The target is a halobacterial output domain-containing protein from Haladaptatus.

Target sequence: MTSGDQFEPSTKTVNSLAIVEAVANREGVPALQLQPPLYEAVDPDALDTLLTTERSVSQSPITIQFEYAGYRIIVDSDDEFRIE

Starting antibody Fv, numbered sequentially along each chain: VH: QVQLVQSGAEVKKPGASVKLSCKASGFTFSKYYISWVRQAPGQGLEWMGEIHAKDGETNYAQKFQGRVTITADTSTSTAYMELSSLRSEDTAVYYCARLIPIIIIRADIIPVDLLDSWGQGTLVTVSS VL: DIQMTQSPSSLSASVGDKVTITCHASQGIDTYLAWYQQKPGKAPKPLIYATEYLESGVPSRFSGGGSGADYTLTISSLQPEDFATYYCQQTLNRPFTFGQGTKVEIK

Folding the sequences together gives this model.
């Protein structure tokens, strides 16, 4: 995965790993050492399925929200996410 | 930034019709329901109906069925609401708002709908 | 149609007071309940969805609760910017009906 720096834009799919890495960065720890593990907040496979599932069966794009590690994670319809 | 900009105030006589517009920006208009909600002076909010802009699918509150027509023009990202056979009790501020579906993931999955972004409102005054 | 009844219709309170507004639905609505704040001359803005989840940017002094047909909005310590009218809305079934509103005024 190319970094999101100013010299090499990347195309990036939101998934459970990207979310864990972003939260770990906010906590100042390596992703593998982040506590609590993501599965205590959501089923990571179910989350990845929702994030990669074709949204054609819904008439409107879906916003996904859950709590993780004391943050609120919001995945918007444009395949971007926020940590609040 | 999501924005809904509505047409200007209208003064109408009883029996006339009014057609209001709601121009969307900052999101893919065709993919969302746009709802219309009115508020008579000093009164509460009253849900009138909605349209899915791409599909043209509408839902109307029973109270307005037969008098309200909601349409959308995807080429201009604009929703319209027309109310016919106006009466003095139709004097109100009319809002448009975007409906978003939210899936909340906890121990279970909770799907909800929310009017997250509202236009500034359009005053329609009906007087003889 | 599901009717929503708020109580009280208005209240007077001082800065720092705890304020509780109730919303009763004519049938169970399974936590599909939103709260909106409206200041004079402004459009409503969402505060809470699905009974308890705060919209982004809403202060933590706001909280929601309830189940079945009975729901509450609580402001734990009223601030000057909280003097407004509050509306509940059921989002279980169309038409997505609103309560009649509760005006919170300065005492």
């Amino acid at each position: 995965m190319t970094s999101g720096d100013q010299f090499e834009p990347s195309t990036k799919t939101v998934n459970s790993l990207a979310i864990v890495e972003a939260v770990a960065n906010r906590e100042g720890v390596p992703a593998l050492q982040l506590q609590p593990p993501l599965y205590e907040a959501v089923d990571p496979d179910a989350l990845d399925t929702l994030l990669t599932t074709e949204r054609s069966v819904s008439q409107s794009p879906i916003t996904i929200q859950f709590e993780y590690a004391g943050y609120r994670i919001i995945v918007d319809s444009d395949d971007e996410f926020r940590i609040e | 930034q999501v924005q809904l900009v509505q047409s200007g105030a209208e003064v109408k006589k009883p029996g006339a019709s009014v057609k209001l517009s709601c121009k969307a920006s900052g999101f893919t208009f065709s993919k969302y329901y746009i709802s219309w909600v009115r508020q008579a002076p000093g009164q509460g909010l009253e849900w009138m109906g909605e349209i899915h802009a791409k599909d043209g699918e509408t839902n109307y509150a029973q109270k307005f069925q037969g008098r309200v027509t909601i349409t959308a023009d995807t080429s201009t990202s604009t929703a319209y609401m027309e109310l016919s056979s106006l009466r003095s009790e139709d004097t109100a501020v009319y809002y448009c708002a975007r409906l978003i579906p939210i899936i909340i993931i906890r121990a279970d999955i909770i799907p909800v709908d929310l009017l997250d972004s509202w236009g500034q409102g359009t005053l329609v005054t009906v007087s003889s | 149609d599901i009717q929503m009844t708020q109580s009280p219709s208005s209240l007077s309170a001082s800065v720092g007071d705890k304020v509780t507004i109730t919303c009763h639905a004519s049938q169970g609505i399974d936590t599909y309940l939103a709260w909106y704040q409206q200041k004079p001359g402004k459009a409503p803005k969402p505060l809470i969805y699905a009974t308890e989840y705060l919209e982004s940017g809403v202060p933590s002094r706001f909280s929601g609760g309830g189940s079945g047909a009975d729901y509450t909005l609580t402001i734990s310590s009223l601030q000057p910017e909280d003097f407004a009218t509050y509306y509940c809305q059921q989002t279980l079934n169309r038409p997505f009906t609103f309560g009649q509103g509760t005006k919170v005024e300065i005492k």

Every structure here is predicted, and every effect comes from comparing computed interfaces, with nothing measured.

## Mutant 1

We swap I to L at position 105 of VH and L to W at position 54 of VL. The pair is predicted to strengthen binding, and the mutant becomes the template, our running best.

In CDR-H3, VH I105 rests against target V42, L50 and I64. Leucine keeps these and its backbone hydrogen bonding with target Q65, and also reaches L47 and F66. Branching farther from the backbone may suit this hydrophobic patch. VL W54 bonds through its backbone to target R72, as before.

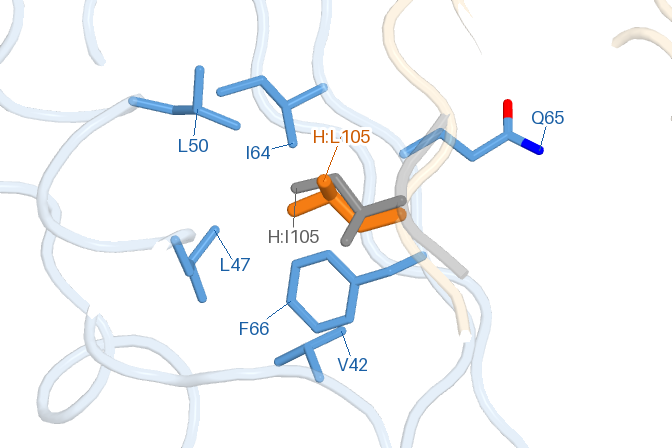
VH I to L at position 105, with the old side chain gray, the new one orange, and target residues including V42, L50 and F66 blue. Each close-up shows one of several predicted models, with close polar atoms joined by dashes; some don't hold up in repeat predictions, and the text doesn't count them.

## Mutant 2

VH takes E to D at position 57 and I to Q at position 104, while VL takes Y to K at position 53. The predicted effect is negative.

The shorter VH D57 loses glutamate's hydrogen bond to target Q59. VH Q104 and VL K53 engage target Q65 more closely, but VH L105 leaves target L50 and VL W54 loses its bond to target R72. The losses apparently outweigh the gains.

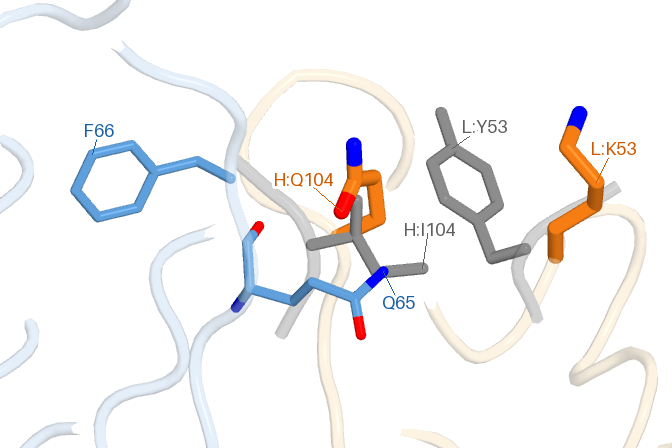
VH I to Q at position 104 and VL Y to K at position 53, near target Q65 and F66.

## Mutant 3

Next come P to S at position 101 and L to A at position 105 in VH, with Y to S at position 49 in VL. This is a far poorer predicted binder.

It cannot be placed reliably, so we reason from the template. There, VH P101 lies against target S60, P61 and I62, VH L105 fills the hydrophobic patch, and framework residue VL Y49 hydrogen-bonds to target Q65. Shrinking them together probably removes too much packing.

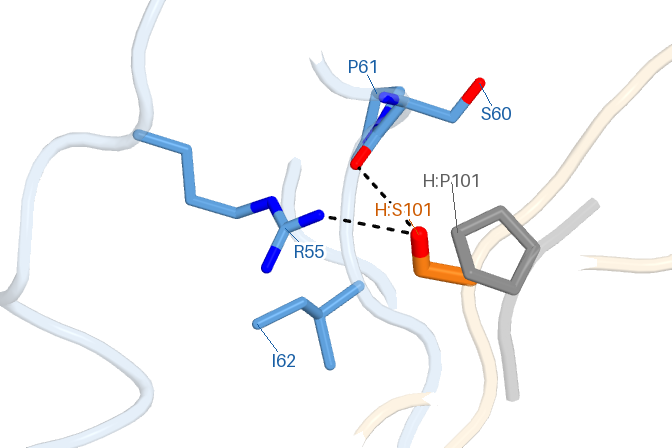
VH P to S at position 101, beside target S60, P61 and I62.

## Mutant 4

Swapping H to N at position 52 of VH and S to P at position 56 of VL is predicted to weaken binding.

The mutant's placement is uncertain. In the template, VH H52 bonds to the backbone of target Q59, and VL S56 to target R72, R82 and E84. Asparagine may fall short, and proline has neither serine's hydroxyl nor a backbone NH.

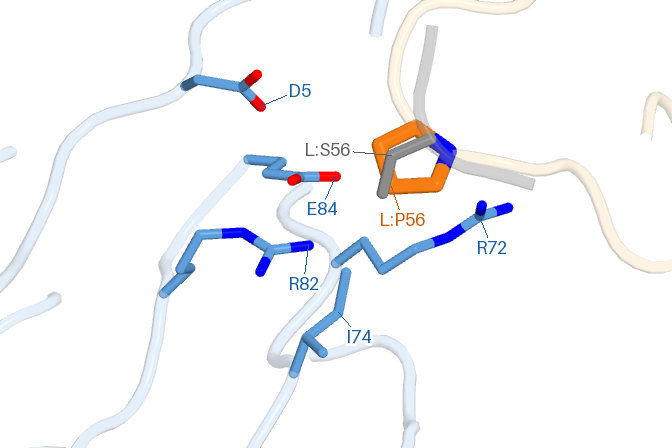
VL S to P at position 56, near target R72, R82 and E84.

## Mutant 5

Now we try P to R at position 101 of VH and E to Q at position 55 of VL. The predicted effect is positive, and both enter the template.

VH R101 keeps the backbone pairing with target T63 and the contact with I62, but loses proline's packing against S60 and P61. VL position 55 only grazes target R72 either way. The contacts do not explain the gain.

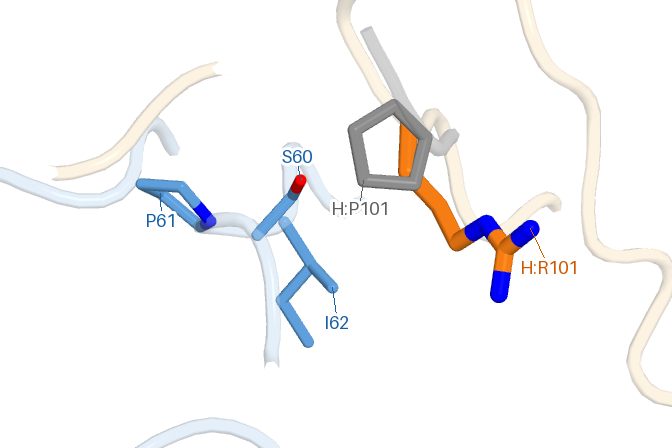
VH P to R at position 101, with target S60, P61 and I62.

## Mutant 6

VH receives Y to L at position 32, D to N at position 55 and L to N at position 105. Predicted binding weakens sharply.

No dependable complex emerges. In the template, VH Y32 leans on target P61, and VH D55 has no lasting partner. One plausible cost is VH N105, which offers a polar amide to the hydrophobic patch.

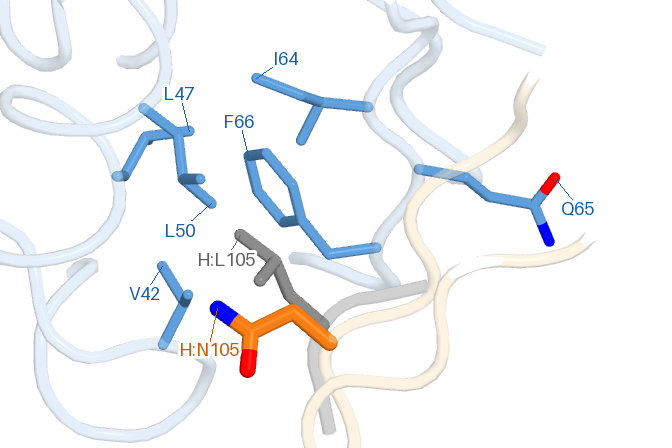
VH L to N at position 105, laid onto the template's pose, among target V42, L50, I64 and F66.

## Mutant 7

With I to G at position 102 and I to L at position 103, both in VH, we get a much poorer predicted binder.

Its docking is unresolved. The template's VH I102 hardly meets the target, but sits within a stretch that pairs, backbone to backbone, with target T63 and Q65. Isoleucine favors such extended strands, and glycine may loosen this one.

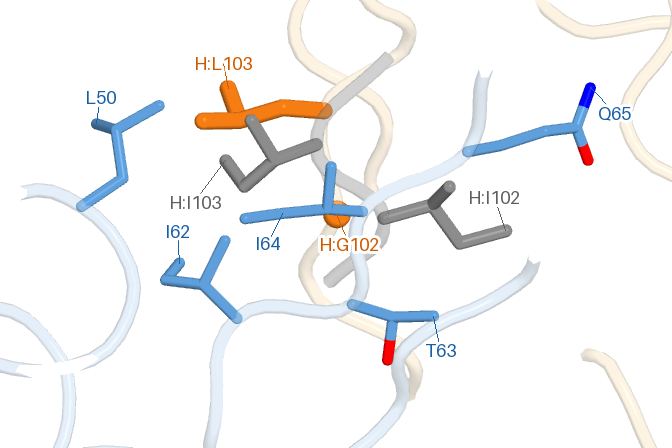
VH I to G at position 102 and I to L at position 103, along target I62 through Q65.

## Mutant 8

Here VH has K to A at position 31 and I to Q at position 102, and VL has Y to D at position 49. The predicted effect is strongly negative.

Only the old contacts can be trusted. Alanine may forfeit the packing of VH K31 against target P61, while aspartate lacks the ring that VL Y49 lays against target Q65. Glutamine may also support the CDR-H3 strand less well.

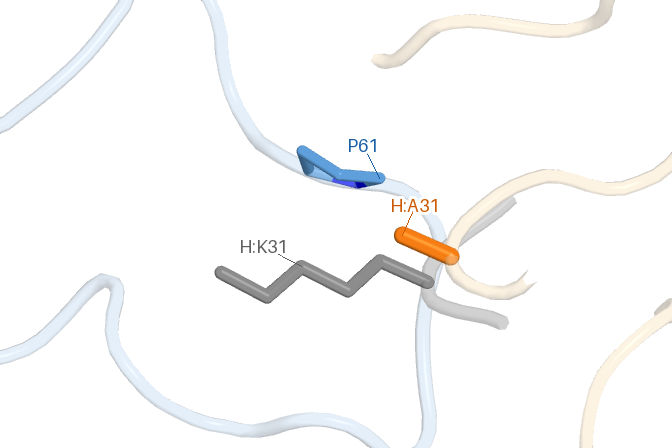
VH K to A at position 31, beside target P61.

## Mutant 9

Combining R to M at position 101 of VH with Y to Q at position 49 of VL is predicted to weaken binding greatly.

VH M101 adds contacts with target S60 and P61, but VL Q49 lets go of target Q65, and VH K31 shifts from target P61 toward S77 and D78. Losing the tyrosine, the positive charge or both could be responsible.

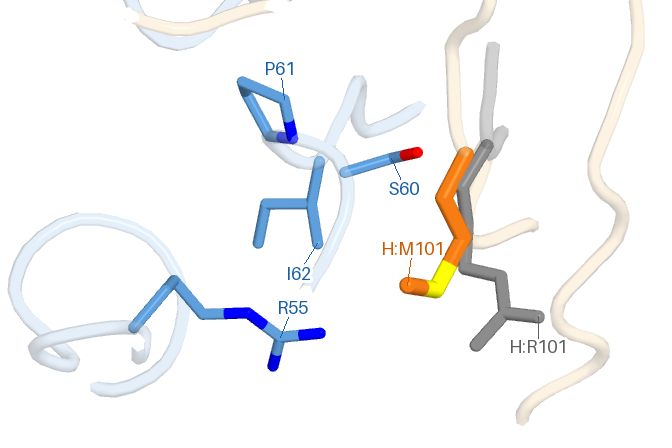
VH R to M at position 101, near target S60, P61 and I62.

## Mutant 10

We swap R to K at position 101 in VH, plus W to L at position 54 and Q to E at position 55 in VL. Predicted binding is about unchanged, and the template stays.

VH K101 reproduces arginine's charge and contacts. VL L54 gives up packing against target R72 but retains the backbone bond, and VL E55 stays marginal. Unless effects cancel, these VL side chains seem to matter little.

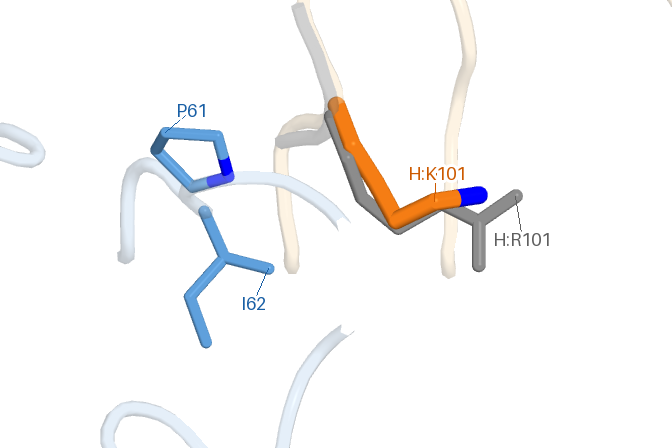
VH R to K at position 101, with target P61 and I62.

## Mutant 11

Take Y to R at position 32 of VH and Y to D at position 53 of VL. The result is a poorer predicted binder.

Both swaps trade a ring for a charge, yet VH R32 still meets target P61 and VL D53 still skims target Q65. VL S56 loses its hydrogen bond to target R82, which may contribute.

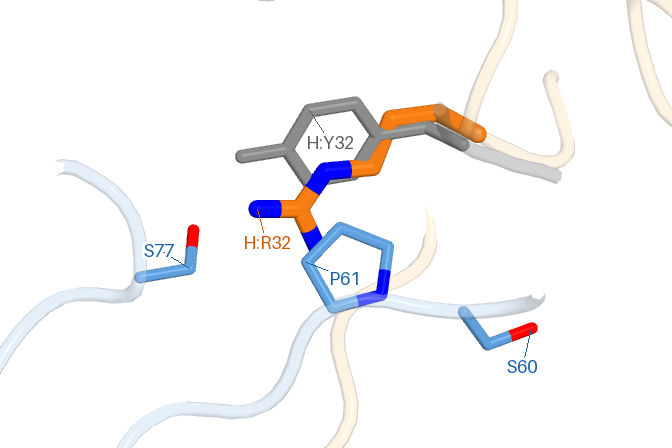
VH Y to R at position 32, near target S60, P61 and S77.

## Mutant 12

VH takes R to K at position 101 and I to L at position 103, and VL takes N to G at position 93. This is a better predicted binder and becomes the template.

VH L103 trades target I64 for L50 in the helix, perhaps fitting the hydrophobic patch better. VH K101 stops packing against target I62, the backbone pairing holds, and VL position 93 has no steady contact. Since leucine is tolerated here, glycine looks the likelier problem in mutant 7.

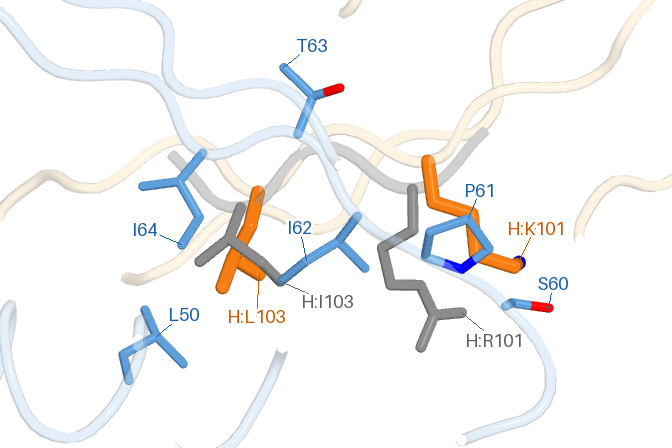
VH R to K at position 101 and I to L at position 103, with target L50, I62, T63 and I64.

## Mutant 13

Consider L to I at position 105 of VH with W to L at position 54 of VL. Together they are predicted to weaken binding.

VH I105 loses target L50 and F66, and VL L54 loses packing against target R72. The VL swap was tolerated in mutant 10, so the hydrophobic patch is the likelier cause, though neither swap is tested alone.

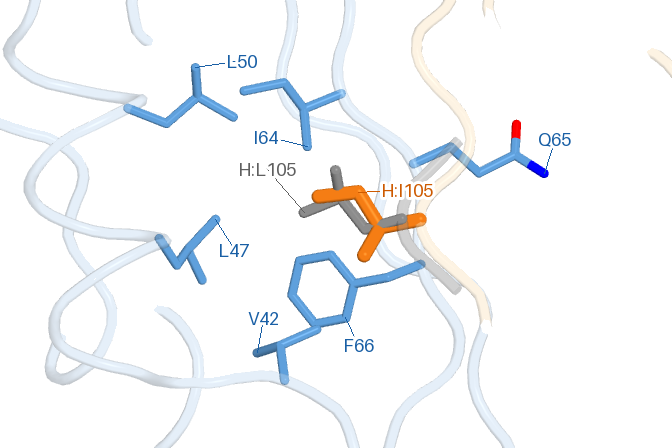
VH L to I at position 105, among target V42, L50, I64 and F66.

## Mutant 14

For D to V at position 55 and I to V at position 102, both in VH, the predicted effect is negative.

Neither position changes its own contacts, but neighboring VH L103 slips off target L50. Even this modest trimming may alter how the strand sits, although the lost CDR-H2 charge could also matter.

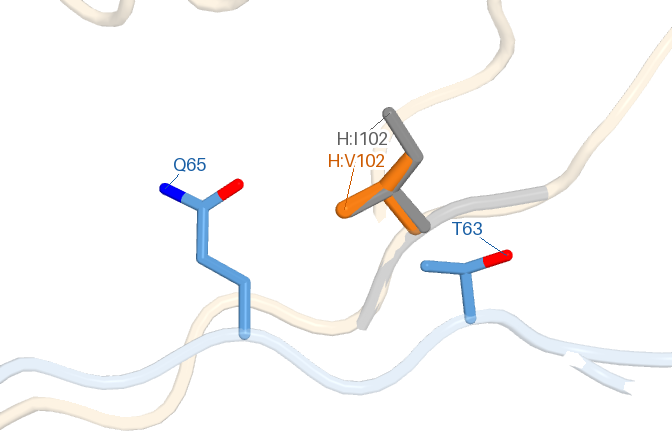
VH I to V at position 102, beside target T63 and Q65.

## Mutant 15

VH receives K to R at position 31, K to E at position 54 and I to P at position 109. These are predicted to strengthen binding, and all join the template.

VH R31 stays against target P61 and adds hydrogen bonds to the backbone of S58 and, through its own backbone, to S60. Arginine's guanidinium may suit this loop. VH E54 and P109 make no sustained contact but could act indirectly. Meanwhile, VH D55 gains a bond to target Q59, and VH L103 moves from target I62 to I64.

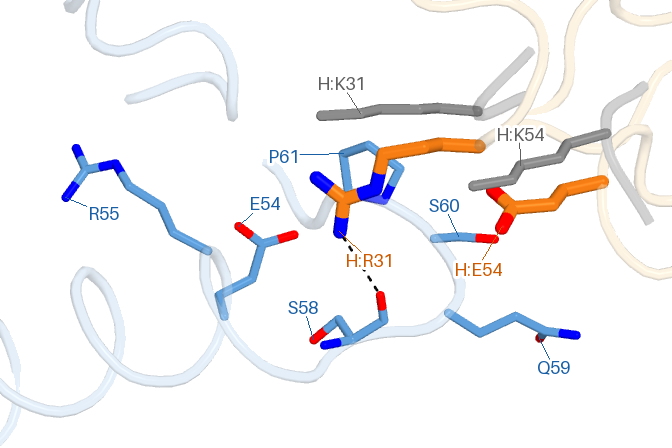
VH K to R at position 31 and K to E at position 54, near target S58 through P61.

## What the predictions favor

Mutant 15 is the best overall. It is a far better predicted binder than the start, with a moderately confident interface.

Its sequence: VH: QVQLVQSGAEVKKPGASVKLSCKASGFTFSRYYISWVRQAPGQGLEWMGEIHAEDGETNYAQKFQGRVTITADTSTSTAYMELSSLRSEDTAVYYCARLIKILILRADPIPVDLLDSWGQGTLVTVSS VL: DIQMTQSPSSLSASVGDKVTITCHASQGIDTYLAWYQQKPGKAPKPLIYATEYWQSGVPSRFSGGGSGADYTLTISSLQPEDFATYYCQQTLGRPFTFGQGTKVEIK

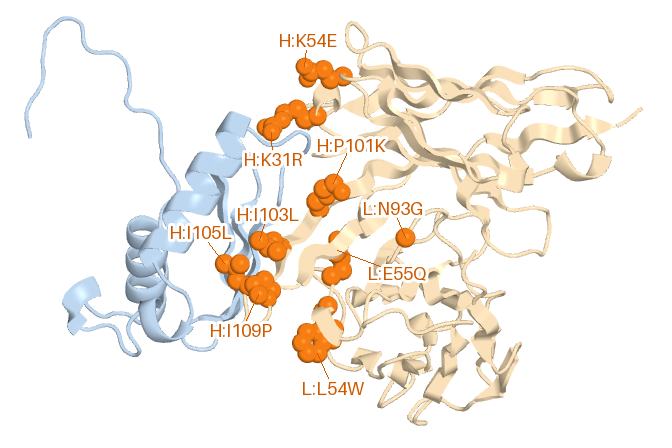
The final complex, with the target pale blue, the binder pale orange and side chains that differ from the start as orange spheres.

The predictions favor a CDR-H3 strand whose backbone pairs with target T63 and Q65. Along it, they prefer lysine or arginine at VH 101, isoleucine at VH 102, and leucines at VH 103 and 105 facing target V42, L50, I64 and F66.

Around that core, they favor side chains that can hydrogen-bond. VH R31, Y32, H52, D55 and E57 meet the target loop from S58 to P61, VL Y49 covers target Q65, and VL S56 reaches target R82 and E84.

Because the swaps come in groups, each preference is an inference. On that footing, avoid small or polar residues at VH 105, glycine within the strand, and replacing VL Y49, since each appears only in far poorer predicted binders.